Side-Chain Replacements in a Minibinder Against a Bacteroidota DUF3052 Protein

The surface covered by the binder, on a DUF3052 domain-containing protein from Bacteroidota, consisted of a largely nonpolar stretch of strand bordered by short helices and loops rich in lysine and arginine. A helical minibinder of 92 residues lay across it, making contact through its third and fourth helices. All structures and binding effects described here were predicted by computation, and none should be taken as an experimental result.

Target sequence: MSEKSIAQRLFIKPGYRVALIGAPDNFIDQIGDLPEKVIITRSVGKTTNIVQAFVENKEKLIDFLDNLFKENKELIIWIAYPKGTSKIKTSINRDSISKIALENYGMKSVAMISIDEKWASIRFKFI

Starting binder sequence: MMAELRRLYDRFDREVRARFPEARDFLDAGDDLVRVLEAGEFRGRPTYRQLDEIENEYAALIQENPALEDYFPQAFRIFSLAERIIRERDAQ

The two are predicted to dock like this:
């Protein structure tokens, strides 16, 4: 089967404004070819189409969720976390992230992807 | 744990296949992973990669047909249980 790029897996489309929060230094290279007129930012704004946050632990997860811009209902929200096979020491995983997002922030998980051997990402929507 | 995985997968396969013929290859790949795990196999990174590919294929199906989001809670349980089984074998 052909592999999709990380940009394709994240639903990045032409003209999108994409916010990267806490991304590893090499993530821009990993994304692959971006569609035309995509703008990468370091923070979420009212015109942001997609946010991809990287959270290594519960503190960073909560920081991200507390500052998330809830008035943008069209925002595509991806939260990346270390896989169980990564060498990153952490107490969060796919189950705990999904539970916290749902119970404390009213967000349901609706898709998930593997970014690489270190990171997976879950897409959330506000209920 | 294996009996639960097989049971969850068969239900998911039946429901998704009945409504989404385009999911056939994805569902066949998922069944292949379950068979690998039923055989007691762990091949290191290739086994993890097999699960990763299945997760990515489902996300691609959802992108093409958003109605498949309705089945994500079932898929999430299946993927999480499969990952747990793989990790337990890795730790042996």
């Amino acid at each position: 089967m052909s592999e999709k790029s990380i940009a394709q897996r994240l639903f990045i489309k032409p003209g999108y404004r994409v916010a990267l929060i806490g991304a590893p230094d090499n993530f821009i290279d990993q994304i692959g070819d971006l569609p035309e007129k995509v703008i990468i930012t370091r923070s979420v704004g009212k015109t942001t189409n997609i946010v991809q946050a990287f959270v290594e632990n519960k503190e960073k997860l909560i920081d991200f969720l507390d500052n998330l811009f809830k008035e943008n209902k069209e925002l595509i929200i991806w939260i990346a976390y270390p896989k169980g096979t990564s060498k990153i020491k952490t107490s969060i995983n796919r189950d705990s992230i999904s539970k916290i997002a749902l119970e404390n922030y009213g967000m349901k998980s609706v898709a998930m992807i593997s970014i690489d051997e270190k990171w997976a990402s879950i897409r959330f929507k506000f209920i | 744990m294996m009996a639960e995985l097989r049971r969850l997968y068969d239900r998911f396969d039946r429901e998704v296949r009945a409504r989404f013929p385009e999911a056939r290859d994805f569902l066949d790949a998922g069944d292949d992973l379950v068979r690998v795990l039923e055989a007691g196999e762990f091949r290191g990174r290739p086994t993890y990669r097999q699960l990763d590919e299945i997760e990515n294929e489902y996300a691609a199906l959802i992108q093409e047909n958003p109605a498949l989001e309705d089945y994500f809670p079932q898929a999430f349980r299946i993927f999480s249980l499969a990952e747990r089984i793989i990790r337990e074998r890795d730790a042996q």

Each variant was made from the best design so far, called the template, and compared with it. Replacements always refer to the binder.

Glu69Gln: a far worse binder, by prediction. In the template, Glu69 of helix 4 rested against the target's Val110 and formed salt bridges with its Arg123 and Lys125. The variant could not be placed on the target with confidence, so its contacts were unknown. Glutamine has nearly the shape of glutamate but no charge, which suggested that the negative charge mattered beside these basic residues.

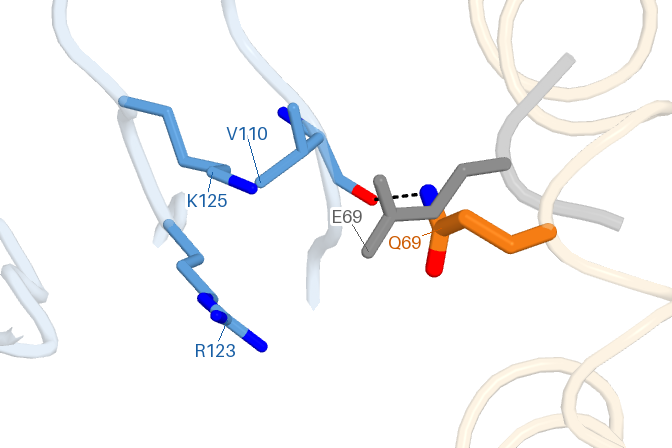
Glu69Gln near Val110, Arg123 and Lys125, with the old side chain in gray, the new one in orange and target residues in blue. In every panel, a dashed line is a polar contact in that particular model; a bond that most other predictions lack is treated as absent in the text.

The binder was next altered by Glu57Met/Phe76Tyr, and its modelled grip on the target was greatly loosened. Glu57, in helix 3, had touched the target's Met1, whereas methionine found no lasting partner. Phe76, in helix 4, had lain against the target's Arg94, Ser98 and Met112. Tyrosine gave up Ser98 but hydrogen-bonded to Asp95 and to the backbone of Arg94 and Asp95. Such bonds may not repay the cost of stripping water from a hydroxyl group, although either replacement could have caused the loss.

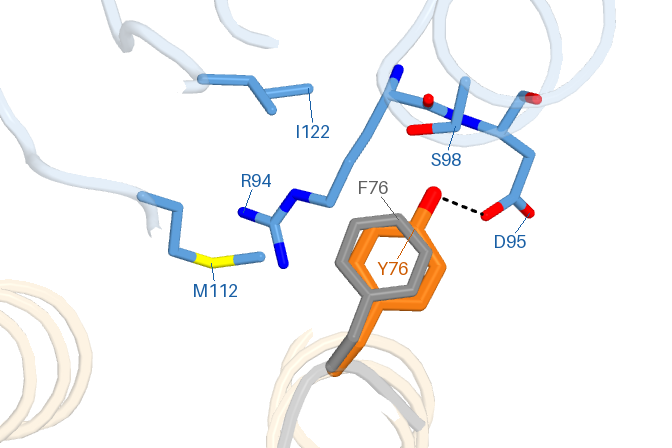
Phe76Tyr among target residues Arg94, Asp95, Ser98, Met112 and Ile122.

Introducing Glu55Leu/Glu69Lys sharply lowered the predicted affinity. Leucine at position 55, in helix 3, exchanged a salt bridge with the target's Arg94 for nonpolar contact with its Met112. Lysine at 69 kept none of the glutamate's contacts, presumably repelled by the target's Arg123 and Lys125. Elsewhere, the binder's Ser80 gained a hydrogen bond to Arg94 and its Phe76 left Met112. The result agreed with a need for an acid at 69, but did not separate the two replacements.

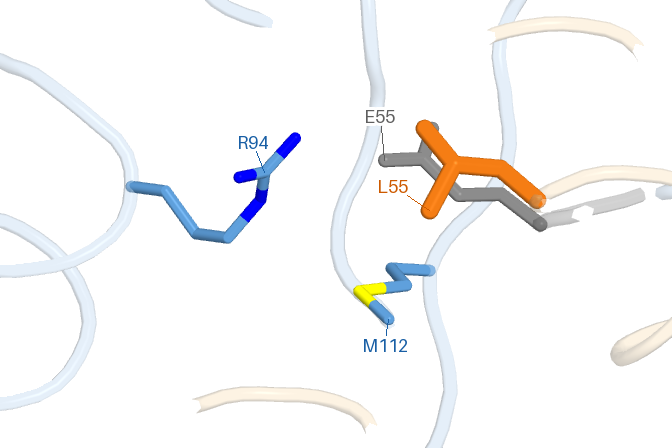
Glu55Leu beside the target's Arg94 and Met112.

Carrying Ile54Leu/Arg89Leu, the binder was predicted to bind more strongly than the template. Neither position, in helices 3 and 4 respectively, made steady contact with the target before or after, so the contacts offered no explanation. Leucine favors helices and may have steadied the binder's own fold. This variant became the template.

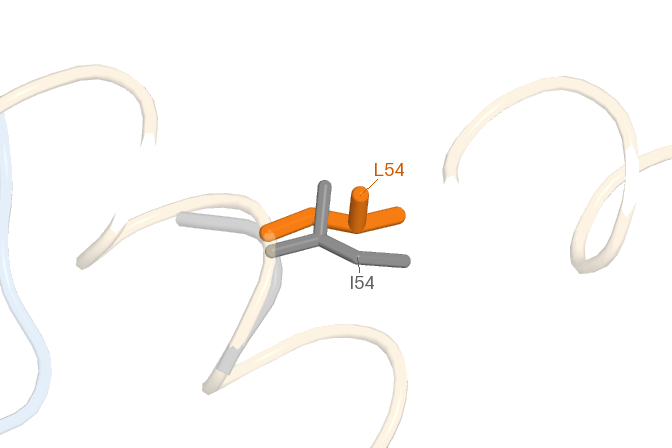
Ile54Leu, with no target residue close enough to be drawn.

Within the new template, Asp52Gln/Gln63Val greatly decreased the computed affinity. Both positions lay in helix 3. Asp52 had paired with the target's Lys83 and touched its Ser114, while Gln63 had hydrogen-bonded to the backbone of the target's Gln8 and leaned on its Phe11. No reliable binding position emerged for the variant. Glutamine cannot form a salt bridge, and the short valine side chain cannot form a hydrogen bond, so two polar anchors were probably lost together.

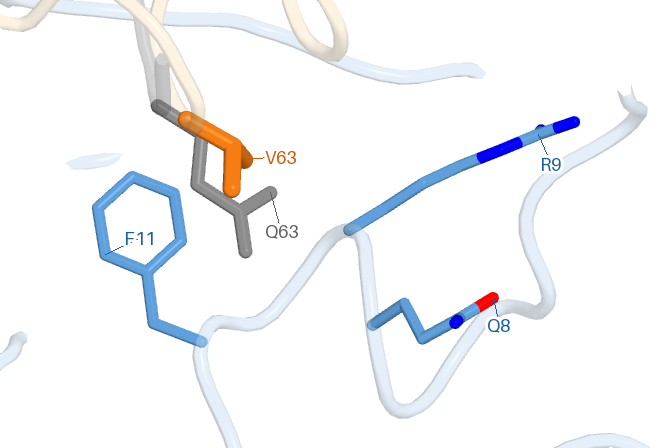
Gln63Val near the target's Gln8, Arg9 and Phe11.

Phe76Ile/Glu83Asp: essentially no change in predicted binding. Isoleucine still met the target's Arg94 but no longer reached its Met112. In helix 4, the shorter aspartate only grazed Arg94, with which Glu83 had formed a salt bridge, and the backbone of the binder's Phe79 gained a hydrogen bond to that arginine. Neither the ring nor this salt bridge appeared indispensable, but the template was retained.

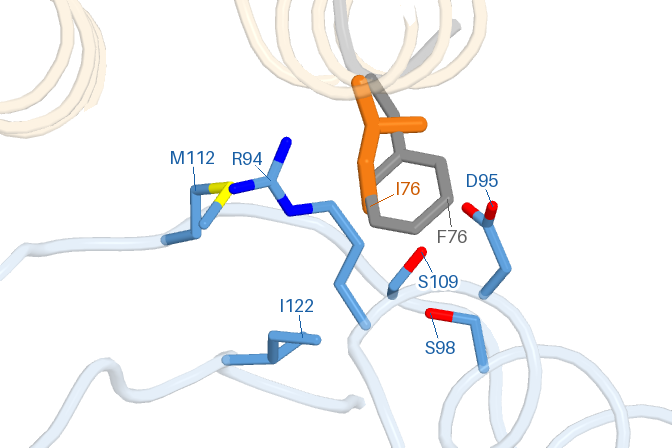
Phe76Ile among target residues Arg94, Asp95, Ser98, Ser109, Met112 and Ile122.

When the binder was altered by Phe79Arg, its predicted grip was loosened. Phe79, in helix 4, had rested on the target's Met112. Arginine preserved that contact but brought a positive charge up against the target's Arg94. The binder's Glu55 lost its salt bridge to Arg94, and its Arg87 lost a hydrogen bond to the backbone of the target's Gly84. Repulsion between the neighboring arginines was the likely cause.

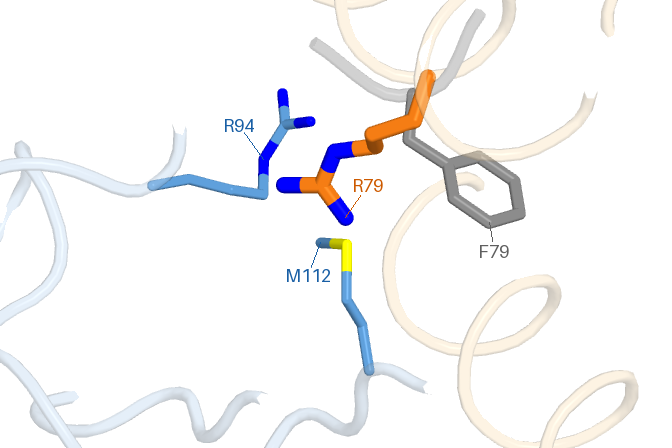
Phe79Arg beside the target's Arg94 and Met112.

Introducing Arg45Glu left the expected affinity about where it was. Arg45, in helix 3, had formed a salt bridge with the target's Glu117, and the replacement put two negative charges close together. That even a reversal was tolerated suggested a peripheral pair, screened by water. Arg45 stayed in the template.

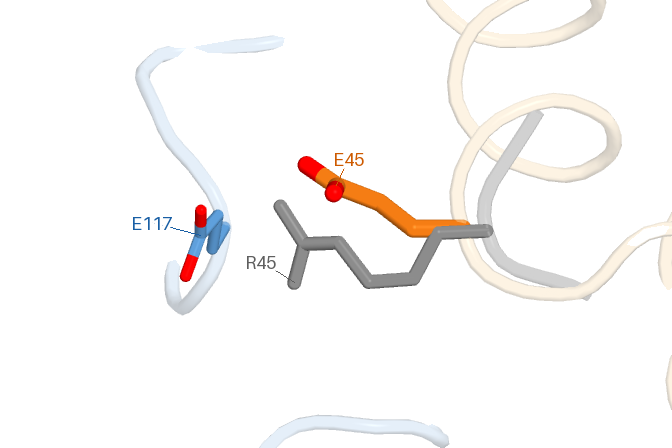
Arg45Glu beside the target's Glu117.

Carrying Arg87Leu, the binder was modelled as stronger than the template. Arg87, toward the end of helix 4, had touched the target's Gly84 and hydrogen-bonded to its backbone. Leucine gave up the bond but settled against both Gly84 and Thr85, and the binder's Glu57 regained contact with the target's Met1. A nonpolar side chain plausibly suited these small residues, and it also removed a positive charge from a lysine-rich region. The replacement was carried forward.

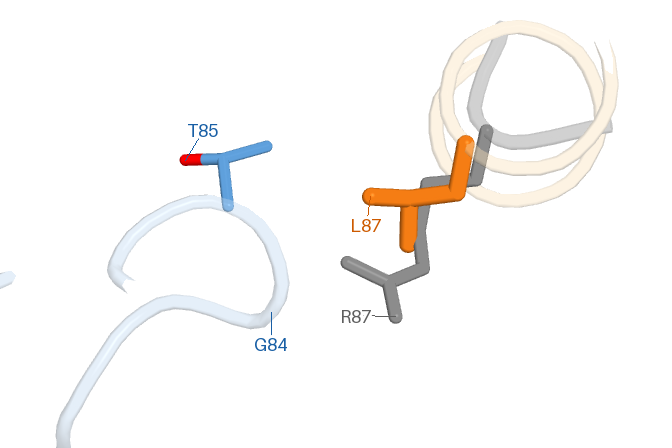
Arg87Leu beside the target's Gly84 and Thr85.

Within this template, Phe76Leu did not appreciably alter the predicted affinity. Of the ring's contacts with the target's Arg94, Ser98 and Met112, leucine kept only the first. Elsewhere, the binder's Ile62 met the target's Ala111, its Glu53 approached the like-charged Glu3, and its Glu69 stopped leaning on Lys125. As with isoleucine, a smaller nonpolar side chain seemed sufficient, though Phe76 was kept.

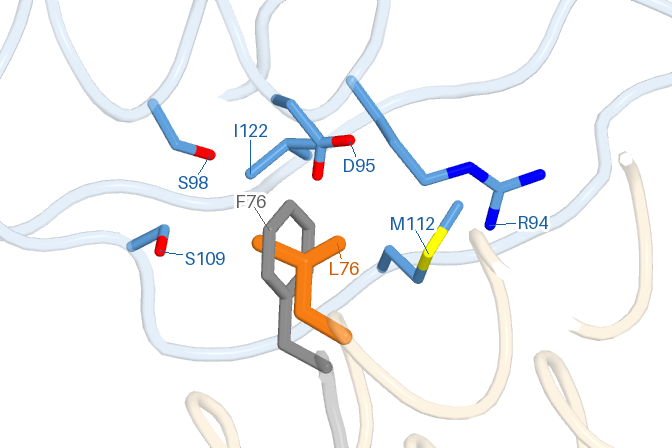
Phe76Leu among target residues Arg94, Asp95, Ser98, Ser109, Met112 and Ile122.

Leu8Ala/Pro66Glu: a better binder, by prediction. Position 8, in helix 1, had no steady target contact in either form. Pro66, early in helix 4, had none either, but glutamate formed a salt bridge with the target's Lys125. The binder's Ala59 and Ile62 also came to rest on the target's Phe11, and its Glu57 hydrogen-bonded to the backbone of Ser2, while its Glu69 and Ser80 lost packing against Lys125 and Arg94 respectively. The new salt bridge was an attractive explanation, but it was not tested alone. Both replacements entered the template.

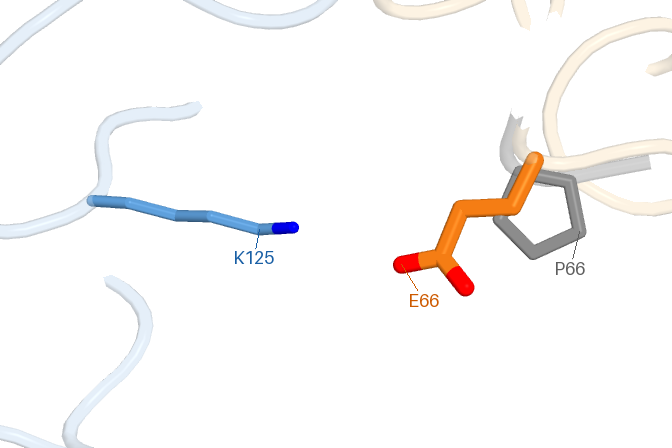
Pro66Glu beside the target's Lys125.

The binder was then altered by Arg49Gly, and its computed grip stayed much as it was. Neither residue at this helix 3 position had a steady partner on the target. The hydrogen bond from the binder's Glu57 to the target's Ser2 disappeared, apparently at little cost. The replacement was not adopted.

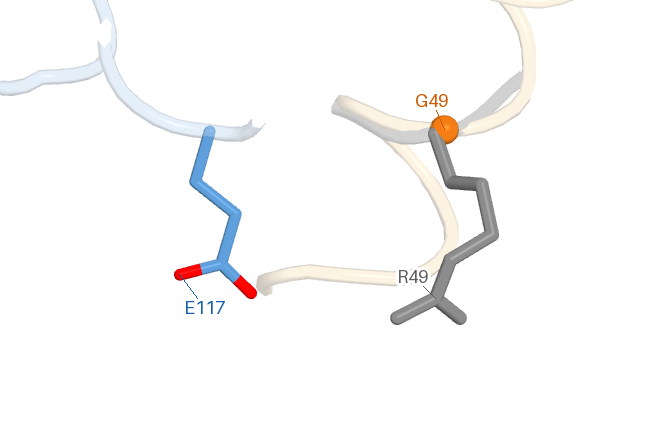
Arg49Gly, shown with the target's Glu117.

Introducing Asp52Gln/Phe76Glu lowered the predicted affinity. Gln52 still touched the target's Ser114 but had no salt bridge to its Lys83. Glu76 hydrogen-bonded to the target's Ser98 and Ser109 in place of the ring's packing against Arg94, Ser98, Met112 and Ile122. Contacts with the target's Ser2, Phe11 and Gly84 were also lost. Either the missing charge at 52 or the added charge in a partly nonpolar site could have been responsible. Since this variant could still be placed on the target, Asp52Gln alone might not have explained the earlier, larger loss.

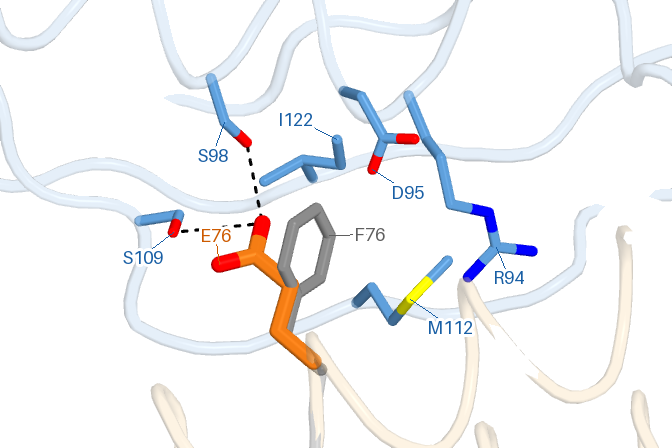
Phe76Glu among target residues Arg94, Asp95, Ser98, Ser109, Met112 and Ile122.

Carrying Asp52Glu, the binder was predicted to be little different from the template. Glutamate preserved both the salt bridge with the target's Lys83 and the contact with its Ser114, and its longer chain also lay against the lysine. The binder's Glu57 again let go of the target's Ser2. Beside the two glutamine variants, this suggested that charge mattered more than length at 52. Aspartate was retained.

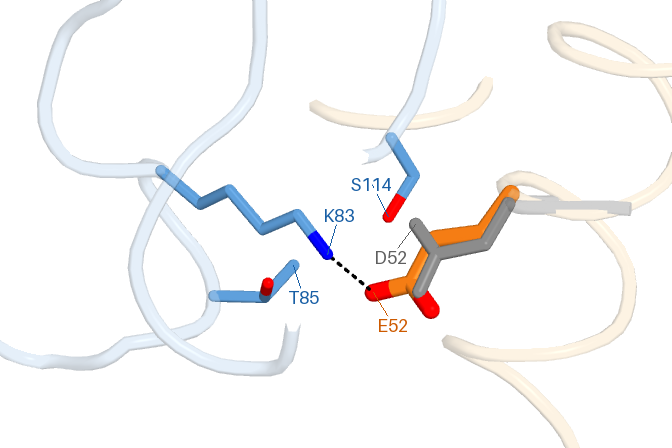
Asp52Glu near the target's Lys83, Thr85 and Ser114.

Within the same template, Ile62Val/Leu87Met decreased the expected affinity. Ile62, in helix 3, had rested on the target's Phe11, whereas the shorter valine merely brushed its Val110. Methionine covered the target's Gly84 and Thr85 as leucine had. The binder's Ala59 also left Phe11, and its Asn56 lost packing on Ser114, although its Asp52 gained a hydrogen bond there. The poorer cover of Phe11 pointed toward the valine, without excluding the methionine.

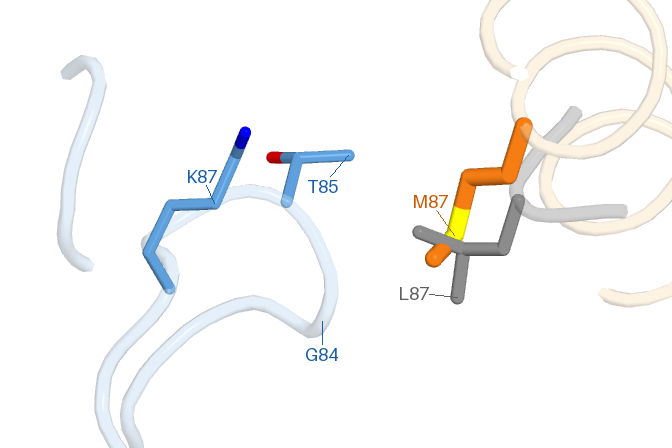
Leu87Met near the target's Gly84, Thr85 and Lys87.

Phe72Trp/Ser80Lys: a worse binder, by prediction. Both positions lay in helix 4. Tryptophan covered the same target strand as phenylalanine, Ser109 to Met112, and added a hydrogen bond to Ser109. Lysine turned the serine's hydrogen bond with the target's Asp95 into a salt bridge and lay against its Arg94. However, the binder's Ala59 and Ile62 both left the target's Phe11, and the bond to Ser2 was lost. One or both larger side chains may have shifted the binder, so that local gains were paid for elsewhere.

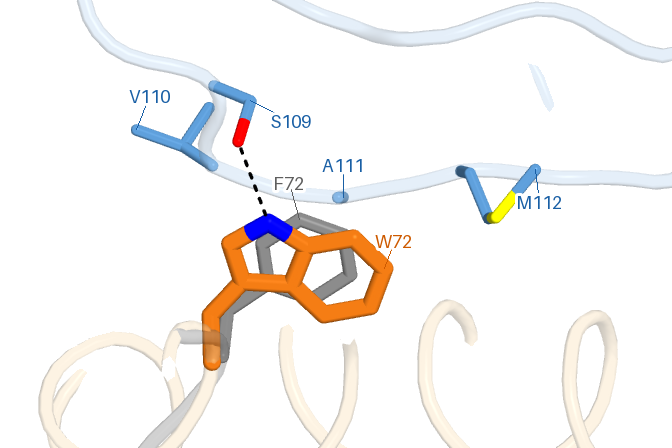
Phe72Trp against the target's Ser109, Val110, Ala111 and Met112.

Altering the binder by Tyr58Ala/Leu81Lys loosened its modelled grip. Neither position, in helices 3 and 4 respectively, touched the target steadily in either design. Nevertheless, the binder's Asn56, Glu57 and Ala59 lost contacts with the target's Ser114, Ser2 and Phe11. Removing two large hydrophobic side chains may have weakened the packing that held the helices in place.

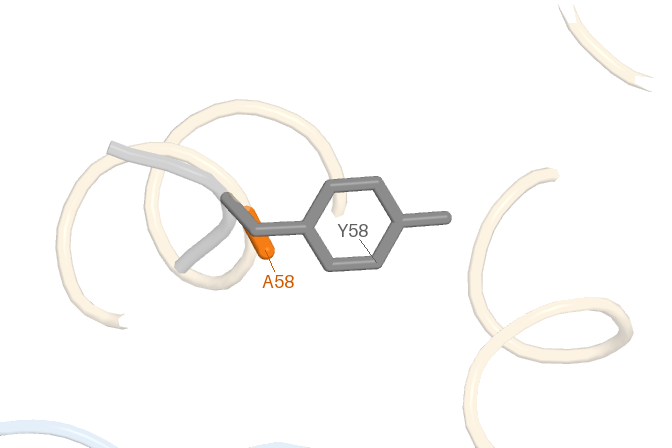
Tyr58Ala, with no target residue close enough to be drawn.

The best design overall therefore carried Leu8Ala/Ile54Leu/Pro66Glu/Arg87Leu/Arg89Leu. It was predicted to bind far better than the starting design, and its interface was modelled with confidence.

Final binder sequence: MMAELRRAYDRFDREVRARFPEARDFLDAGDDLVRVLEAGEFRGRPTYRQLDELENEYAALIQENEALEDYFPQAFRIFSLAERIILELDAQ

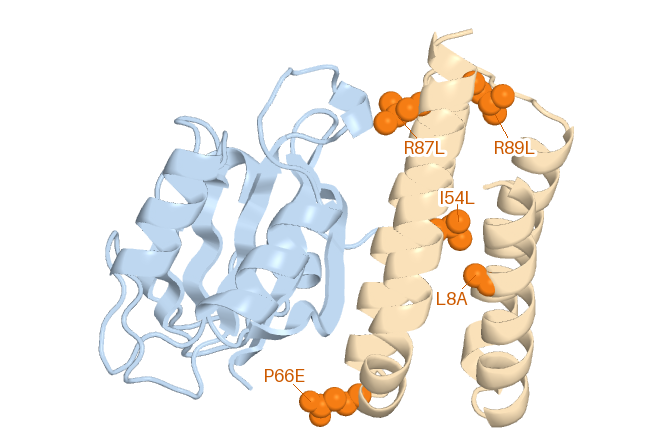
The whole final complex, with the target in pale blue, the binder in pale orange and side chains that differ from the start as orange spheres.

Taken together, the predictions favored a nonpolar center ringed by acids. The binder's Phe72, Phe76 and Phe79 covered the target strand around Met112, with smaller nonpolar residues tolerated at 76. Ala59, Ile62 and Gln63 met the target's Phe11, and Leu87 was preferred to arginine over its Gly84 and Thr85. Among the acids, the evidence was clearest for Glu69, facing the target's Lys125 and joined there by Glu66. Aspartate or glutamate served at 52 opposite the target's Lys83, and Glu55 paired with its Arg94, while the charge at 45 mattered little.

The predictions disfavored removing the charge at 69 and placing arginine at 79, beside the target's Arg94. Less certainly, because the replacements came in pairs, they argued against polar groups at 76, a neutral residue at 52 or 55, shorter side chains at 62 and 63, added bulk at 72 and 80, and the loss of hydrophobic residues at 58 and 81.